The starting design was a 94-residue minibinder with an acidic opening stretch, three helices and a short tail. It had no well-defined place to sit on its target, a GNAT family N-acetyltransferase. Every structure and outcome here was computed, by comparing predicted interfaces, and none was measured.

Target sequence: MEGRVRPATSHDAAAISRVVIAALRESNSQDYSPDVIAQVERSFAPEVVCALLDQRKVFVAMRGENITGTASLDRDVVRSVFVDPAYQGCGIGRQLMDVIHATAASAGLGALRVPSSVTAEKFYAALGYRKIRDAFHGTERTIVMEKLL

Starting binder: GDDDEEEEEEEEEEEEAKQIVNEAFEEFRERAIKAKSDEERRELKEEAERSAMEKFRERGFSPKIVAKYHKQFRDRIFLALFLVENSPLFLENQ

Predicted starting complex, target first:
């Protein structure tokens, strides 16, 4: 019932991959062909997650033995925040971000940045992030937001 | 028949285009994971697209095949970078 957040290990790579892929399908299946989604899924096998574990501080949210979400800290940038669609609305994203913020503060960081999607902007704003600029990738807008720690 | 030969040639072009896209994407992904900045990853994206389009031109694929697999390649690159660079957090009161 109550979830917890812990650092990820390489043994979590397959479960993290599944959560990311589930979230991708839920939010992007209407914008991209099934072939594109399937090809991205095959290319984000657990090997990719292991490589990210070597470069970033990666956390997982747990509910029982199930991994229900992930978030990472790449120096002072929050990246790859995903919650399993089946567990949305349960406060998991906030739990992950609480750990990210504590980790950043302990590391002496003065600020964090997050390249947010348009739909996630309100979530990060509620956590004290403020927009500092837009970035565009074709027609897609990413909102770079910053939180002072 | 004539229709069968055209259909077989188009299927062969499509399979070659898929192979080119798959190989280009895997090379991009391997390098993008090792990249140390968002700018470097964007440069890798541009390089990968340029390389794939050059191979399409060298093979002489029909405009239909080029348009289809160019779009598919760009979408695949975008989604891959989205997963690595962004924090989309999919939604409704996380």
């Amino acid at each position: 019932m109550e979830g917890r957040v812990r650092p990820a290990t390489s043994h979590d790579a397959a479960a993290i991959s599944r959560v990311v892929i589930a979230a991708l399908r839920e939010s992007n299946s209407q914008d991209y062909s099934p072939d594109v989604i399937a090809q991205v899924e095959r290319s984000f096998a657990p090997e990719v997650v292991c490589a990210l574990l070597d470069q970033r501080k990666v956390f997982v949210a747990m509910r029982g033995e199930n991994i229900t979400g992930t978030a990472s800290l790449d120096r002072d940038v929050v990246r790859s925040v995903f919650v399993d669609p089946a567990y949305q609305g349960c406060g998991i994203g906030r739990q992950l971000m609480d750990v990210i913020h504590a980790t950043a503060a302990s590391a002496g960081l003065g600020a964090l940045r997050v390249p947010s999607s348009v739909t996630a902007e309100k979530f990060y704003a509620a956590l004290g992030y403020r927009k500092i600029r837009d970035a565009f990738h074709g027609t897609e807008r990413t909102i770079v937001m910053e939180k002072l720690l | 028949g004539d229709d069968d030969e055209e259909e077989e040639e188009e299927e062969e072009e499509e399979e070659e285009a898929k192979q080119i896209v798959n190989e280009a994407f895997e090379e991009f992904r391997e390098r993008a994971i090792k990249a140390k900045s968002d700018e470097e990853r964007r440069e890798l994206k541009e390089e990968a697209e340029r390389s794939a389009m050059e191979k399409f031109r060298e093979r002489g694929f029909s405009p239909k095949i080029v348009a289809k697999y160019h779009k598919q390649f760009r979408d695949r690159i975008f989604l891959a970078l989205f997963l690595v660079e962004n924090s989309p957090l999919f939604l409704e009161n996380q």

Round 1 tried Asp75Phe in the binder's third helix, where the aspartate had no reliable contacts. Predicted affinity was about the same, so the mutation was dropped. Trading a charge for an aromatic ring left the binder just as unsettled.

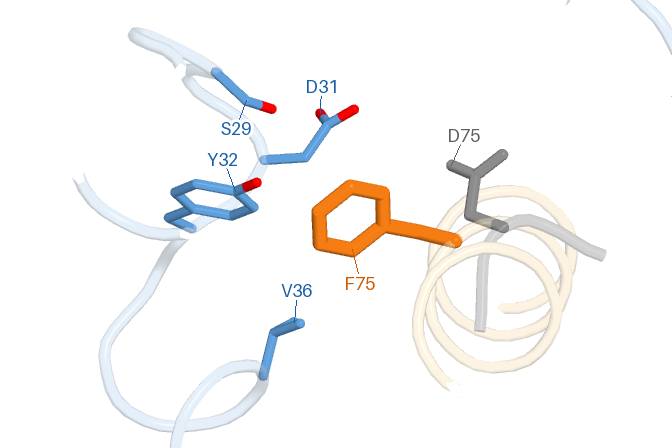
Asp75Phe near the target's Tyr32 and Val36, with the old side chain in gray, the new one in orange and target residues in blue. The close-ups each come from a single predicted structure, whose polar contacts are dashed; the text counts only contacts that most of the models share.

Round 2 combined Asp38Gln + Val84Tyr + Leu89Tyr, in the second helix, third helix and tail respectively, none with a known partner. The result was a predicted loss. There was still no dependable pose, and so no contacts to explain it.

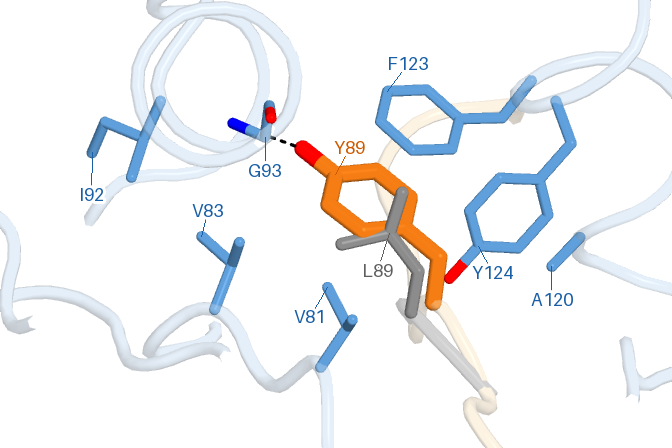
Leu89Tyr with the target's Val81, Val83, Phe123 and Tyr124.

Round 3 made Leu91Asn, replacing a tail leucine that also had no established contact. Predicted affinity was higher, and this became the best design so far. The binder now took a definite position, with Asn91 just brushing the target's Gln88. So light a touch hardly explains the gain, though a polar amide may suit this spot better than a greasy side chain.

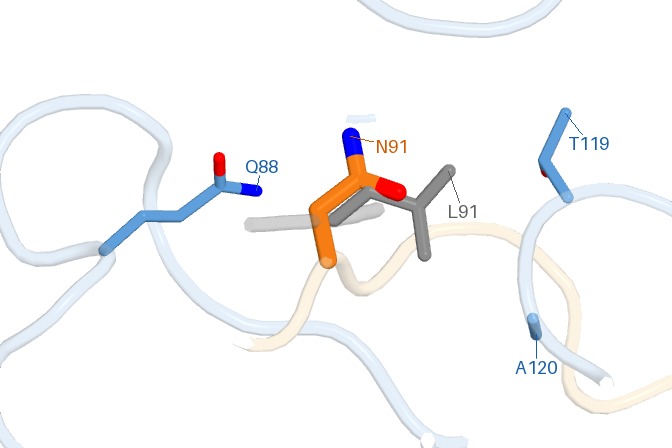
Leu91Asn beside the target's Gln88, Thr119 and Ala120.

Round 4 added Asn86Lys + Leu89Gly to that design. Asn86 had shared a backbone hydrogen bond with the target's Ser80, and Leu89 had rested against target residues Ser27 and Phe82. Predicted affinity was essentially unchanged, and neither mutation was kept. Lys86 preserved the backbone bond and reached the target's Thr142. Gly89 hydrogen-bonded to the target's Ser117, but the binder's Pro88 stopped doing so, suggesting an even trade.

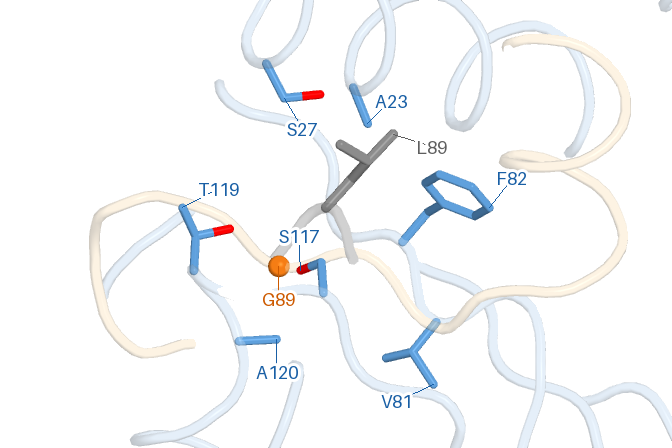
Leu89Gly among the target's Ser27, Phe82 and Ser117.

Round 5 tested Leu89Gly alone, removing the same packing on the target's Ser27 and Phe82. Predicted affinity again held level, and the leucine stayed. The bond to the target's Ser117 once more passed from binder position 88 to 89, amid other small shifts. Apparently the leucine's packing was dispensable, and Lys86 had made little difference in the previous round.

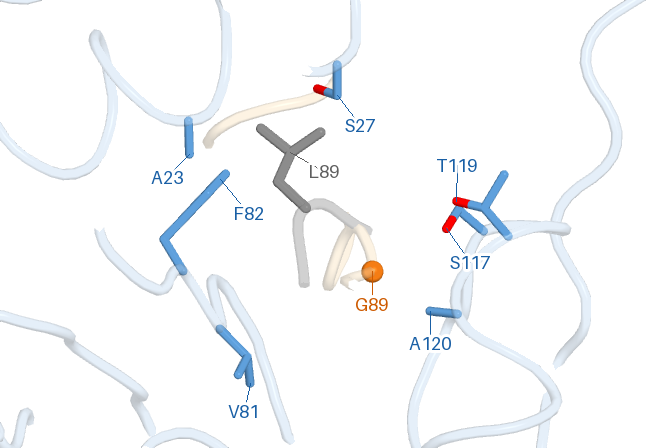
Leu89Gly with the target's Ser27, Val81, Phe82 and Ser117.

Round 6 paired Lys45Leu + Leu89Met. Lys45, in the second helix, had only grazed the target's His137, while Leu89 lay on its Ser27 and Phe82. Predicted affinity fell. The binder no longer docked in a definite way, and neither mutation could be singled out as the cause.

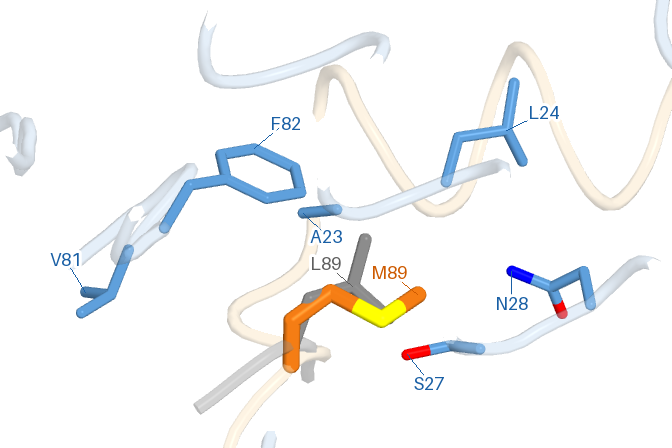
Leu89Met near the target's Leu24, Ser27, Asn28 and Phe82.

Round 7 made Ser87Met in the tail. The serine had hydrogen-bonded to the backbone of the target's Val78 and Ser80 and nestled against its Val81 and Tyr124, while its own backbone bonded to the target's Pro115 and Tyr124. This brought a predicted loss. The pose became uncertain, probably because a long methionine could not fit where the chain ran so close to the target's backbone.

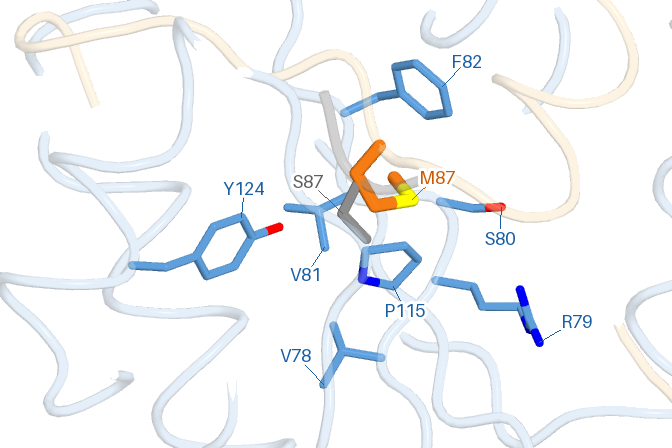
Ser87Met among the target's Val78, Ser80, Val81, Pro115 and Tyr124.

Round 8 tried Gln72His + Asn86Tyr + Phe90Val. On the target, Gln72 had touched Val36, Asn86 had paired with the backbone of Ser80, and Phe90 had packed against Val83, Gly93 and Phe123. Predicted affinity was lower, and no clear binding position remained. Shrinking the phenylalanine may have left a hydrophobic patch unfilled, although the other mutations could also be responsible.

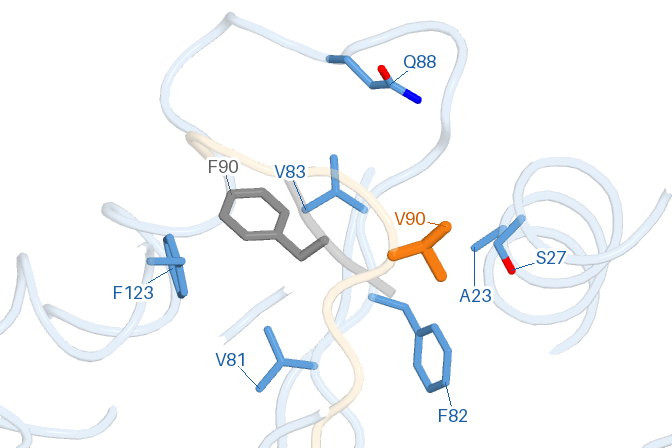
Phe90Val with the target's Val81, Val83 and Phe123.

Round 9 brought Lys45Pro + Leu89Ile + Phe90Tyr, altering the residues that had met the target at His137, at Ser27 and Phe82, and around Phe123, respectively. It was a predicted loss, with the docking again unresolved. Proline tends to break helices and tyrosine would bring a hydroxyl into a greasy site, but neither explanation was tested separately.

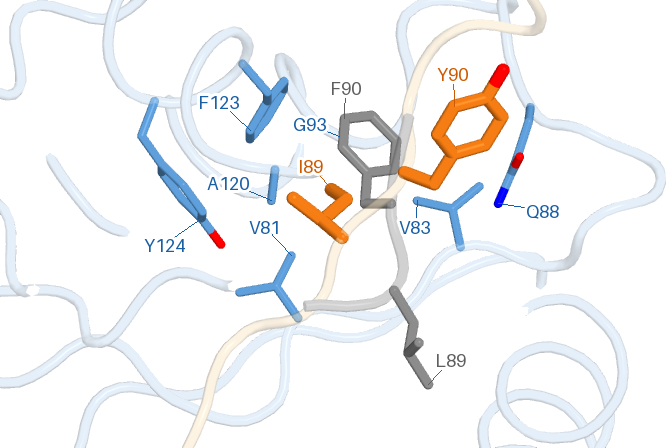
Leu89Ile and Phe90Tyr near the target's Val81, Val83, Gly93 and Phe123.

Round 10 combined Asp38Glu + Val84Ala. Asp38 had formed a salt bridge with the target's Arg79, and Val84's backbone had bonded to the target's Arg56 and Ser80. Predicted affinity dropped, and the binder lost its settled placement. Both mutations look mild, but glutamate holds its charge farther out and alanine offers less bulk, and either might have disturbed the fit.

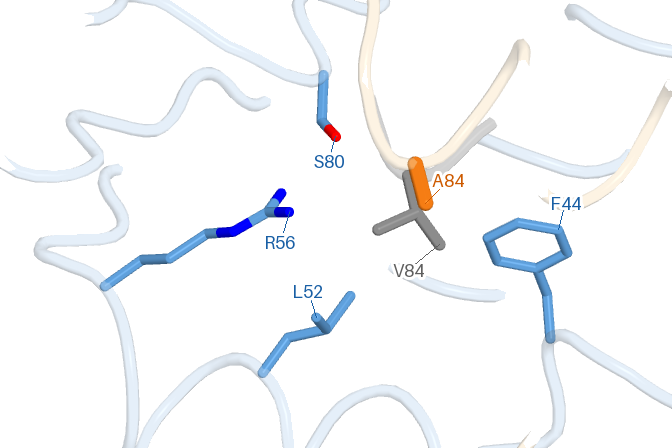
Val84Ala beside the target's Phe44, Leu52, Arg56 and Ser80.

Round 11 made Ala35Thr + Arg76Leu + Phe78Asn. Ala35, in the loop after the first helix, had no lasting contact. In the third helix, Arg76 had hydrogen-bonded to the target's Gln39 and leaned on its Val40, while Phe78 lay against the target's Tyr32, His137 and Glu140. The trio gave a predicted gain and became the best design so far.

Leu76 now packed on the target's Val36 and Gln39, Asn78 met its His137 and Gly138, and Thr35 skimmed its Gln55. The binder's Phe25 and Leu79 also picked up contacts with the target's Gln39 and Leu24, respectively. Leucine plausibly suits this valine-bearing helix better than a charged arginine, though the credit belongs to the set.

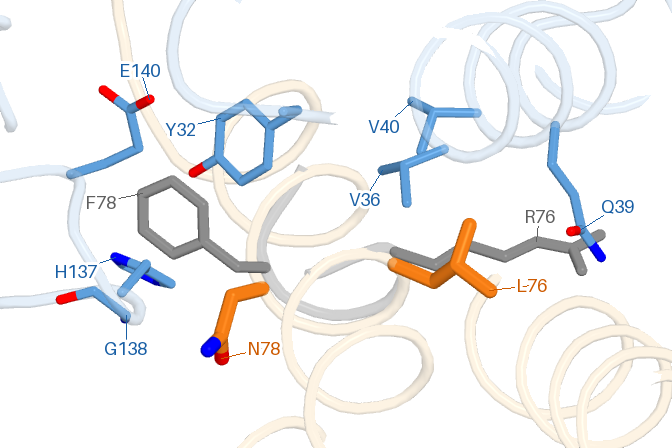
Arg76Leu and Phe78Asn with the target's Tyr32, Val36, Gln39 and His137.

Round 12 tried Asp75Ser + Asn91Gln. Asp75 had sat against the target's Tyr32 and Val36, and Asn91 by now rested on the target's Gln88. Predicted affinity went down. Ser75 kept the same neighbors and Gln91 touched its partner more faintly, differences too small to explain the loss with any confidence.

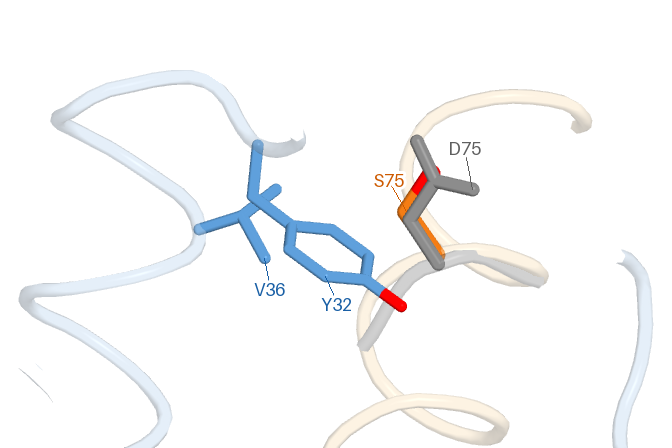
Asp75Ser next to the target's Tyr32 and Val36.

Round 13 changed adjacent tail residues with Pro88Gly + Leu89His. Pro88 had packed on the target's Phe82, while Leu89 at this stage only brushed the target's Ser117 and Thr119. Predicted affinity rose, and both mutations were carried forward.

Gly88 made backbone hydrogen bonds with the target's Val81 and Ser117. His89 lay against the target's Ser27, Asn28 and Phe82, hydrogen-bonding to Asn28, and the binder's Leu83 reached the target's Val20. Glycine is flexible and has the backbone NH that proline lacks, which may have let the tail settle closer, but its share cannot be separated from the histidine's.

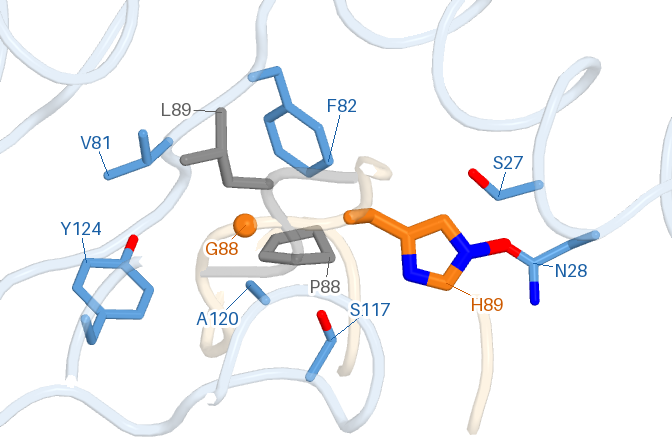
Pro88Gly and Leu89His among the target's Ser27, Asn28, Val81, Phe82 and Ser117.

Round 14 combined Leu83Ala + Glu85Met + Phe90Lys. Leu83 had filled a hydrophobic cluster formed by the target's Val20, Leu24, Phe44 and Phe82. Glu85 had bonded through its backbone to the target's Arg79, and Phe90 had packed on the target's Val81, Ala120 and Phe123. The outcome was a predicted loss. Met85 kept the backbone bond, but Ala83 reached only Leu24 and Phe44 of that cluster, and Lys90 found no stable partner. Weakening both hydrophobic anchors is the likeliest explanation.

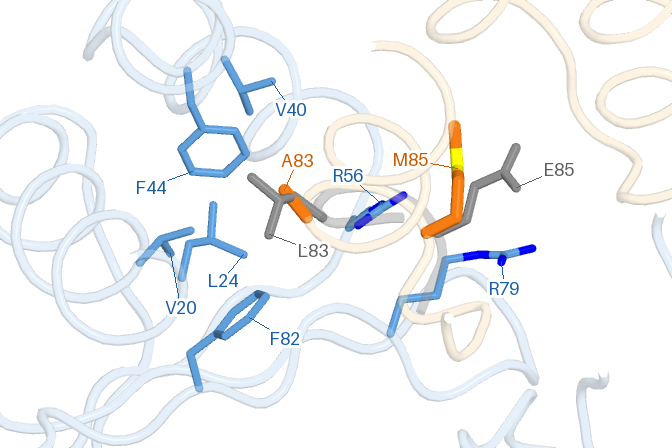
Leu83Ala and Glu85Met with the target's Val20, Leu24, Phe44, Arg79 and Phe82.

Round 15 made Phe25Trp + Phe82Ile + Asn91Ile. The binder's Phe25, in the first helix, had lain on the target's Gln39 and Ser43. Its Phe82 had touched the target's Ser117, and Asn91 had grazed the target's Gln88. Predicted affinity was lower. Trp25 added a hydrogen bond to the target's Ser43, Ile82 shifted to its His137 and Glu140, and Ile91 stayed marginal. The binder's Ile33 and Gln72 lost packing, so the new bond may have been outweighed by a poorer fit elsewhere.

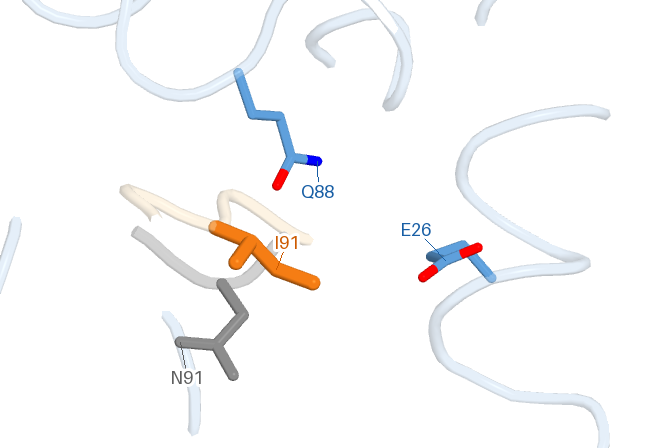
Asn91Ile near the target's Glu26 and Gln88.

Round 16 tried Ser37Thr + Ser87Gly. Ser37, in the loop before the second helix, had no regular contact. Ser87 had hydrogen-bonded to the target's backbone from Val78 to Ser80, and paired backbone to backbone with its Pro115 and Ser117. This was a predicted gain, and the pair joined the best design so far.

Thr37 stayed clear of the target, while Gly87 made backbone bonds with the target's Val81, Pro115 and Tyr124. The binder's Asn86 now bonded to the target's Pro115, and Thr35 to its Gln55. Glycine was not tested alone, but together with the methionine result, this suggests that smallness matters more at position 87 than a hydroxyl does.

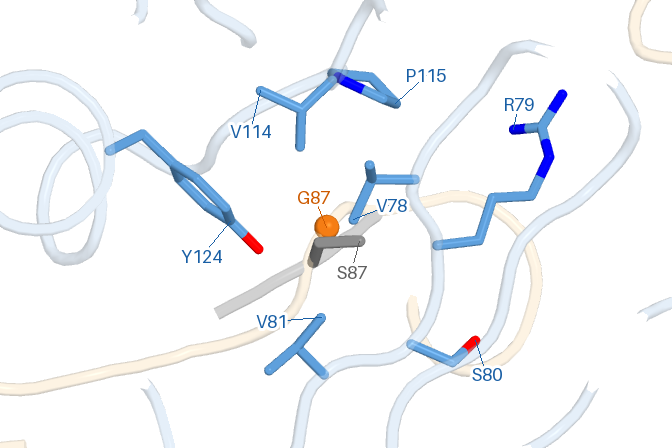
Ser87Gly among the target's Ser80, Val81, Pro115 and Tyr124.

Round 17 tested Val84Arg. The valine had packed on the target's Leu52 and made a backbone hydrogen bond to its Arg56. Predicted affinity declined. Arg84 kept that bond but packed on the target's Phe44 instead, with its positive charge close to that of Arg56. Repulsion and lost packing probably outweighed the salt bridges that the binder's Glu85 gained with the target's Arg56 and Arg79.

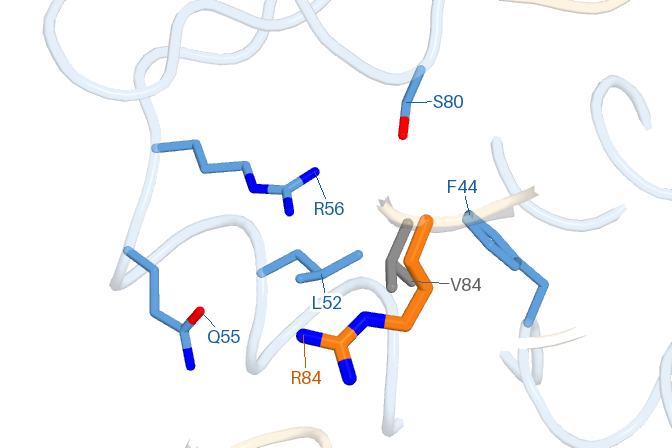
Val84Arg beside the target's Phe44, Leu52 and Arg56.

Round 18 combined Lys71Tyr + Leu76Trp + Leu83Glu, all in the third helix. Lys71 had no persistent contact, Leu76 had rested on the target's Val36 and Gln39, and Leu83 had occupied the cluster around the target's Leu24 and Phe44. The predicted loss was large. The binder moved to a different pose, with Trp76 on the target's Arg94, Glu83 by its Val83 and Gly93, and Tyr71 still without a partner. The cost of burying a charge in that cluster probably drove the move, though the bulky tryptophan may have contributed.

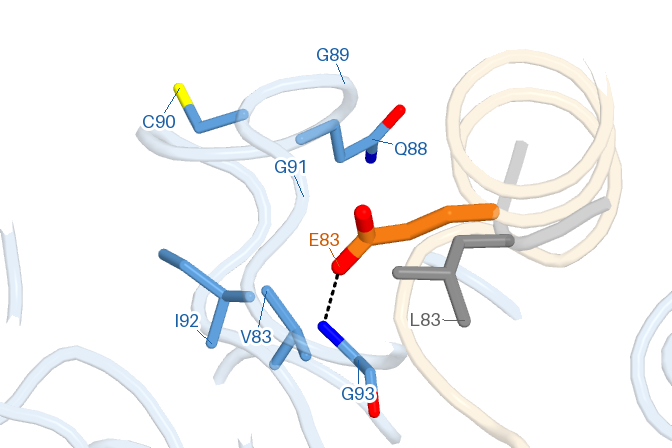
Leu83Glu with the target's Val83, Gln88 and Gly93, the old binder superimposed on the new.

The best design overall came from round 16 and carried Ala35Thr + Ser37Thr + Arg76Leu + Phe78Asn + Ser87Gly + Pro88Gly + Leu89His + Leu91Asn. Its predicted affinity was far higher than the starting design's, and its interface was modelled with confidence.

Final binder: GDDDEEEEEEEEEEEEAKQIVNEAFEEFRERAIKTKTDEERRELKEEAERSAMEKFRERGFSPKIVAKYHKQFRDLINLALFLVENGGHFNENQ

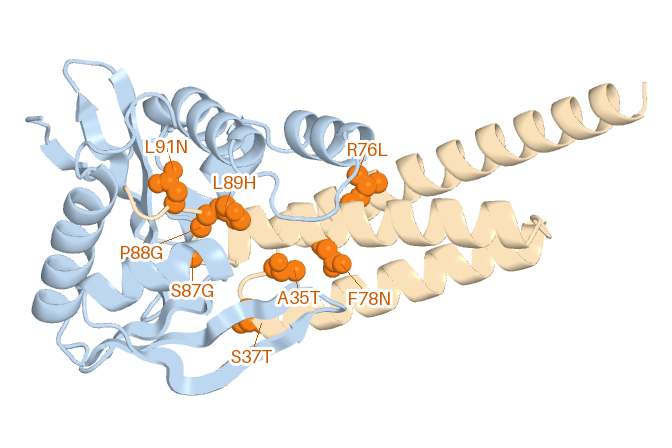
The final complex, with the target in pale blue, the binder in pale orange and the side chains that differ from the start as orange spheres.

Against this target, the predictions favor a helix with hydrophobic anchors, followed by a tail that hugs the target's backbone. Leucine at binder position 83 fills the target's Val20, Leu24, Phe44 and Phe82 cluster, flanked by leucines at 76 and 79 near the target's Val36 and Val40, and by valine at 84 on its Leu52. In the tail, Asn86 and glycines at 87 and 88 hydrogen-bond around the target's Ser80, Val81, Pro115 and Ser117. Phenylalanine at 90 covers the target's Val81, Ala120 and Phe123, between a polar histidine at 89 and an asparagine at 91, which bonds to the target's Gln88. The binder's Arg29 and Asp38 add salt bridges to the target's Glu47 and Arg79, respectively.

The predictions most directly disfavor a long side chain at binder position 87 and a positive charge at 84, next to the target's Arg56. With less certainty, since these mutations came in groups, they also argue against shrinking or charging the anchors at 83 and 90.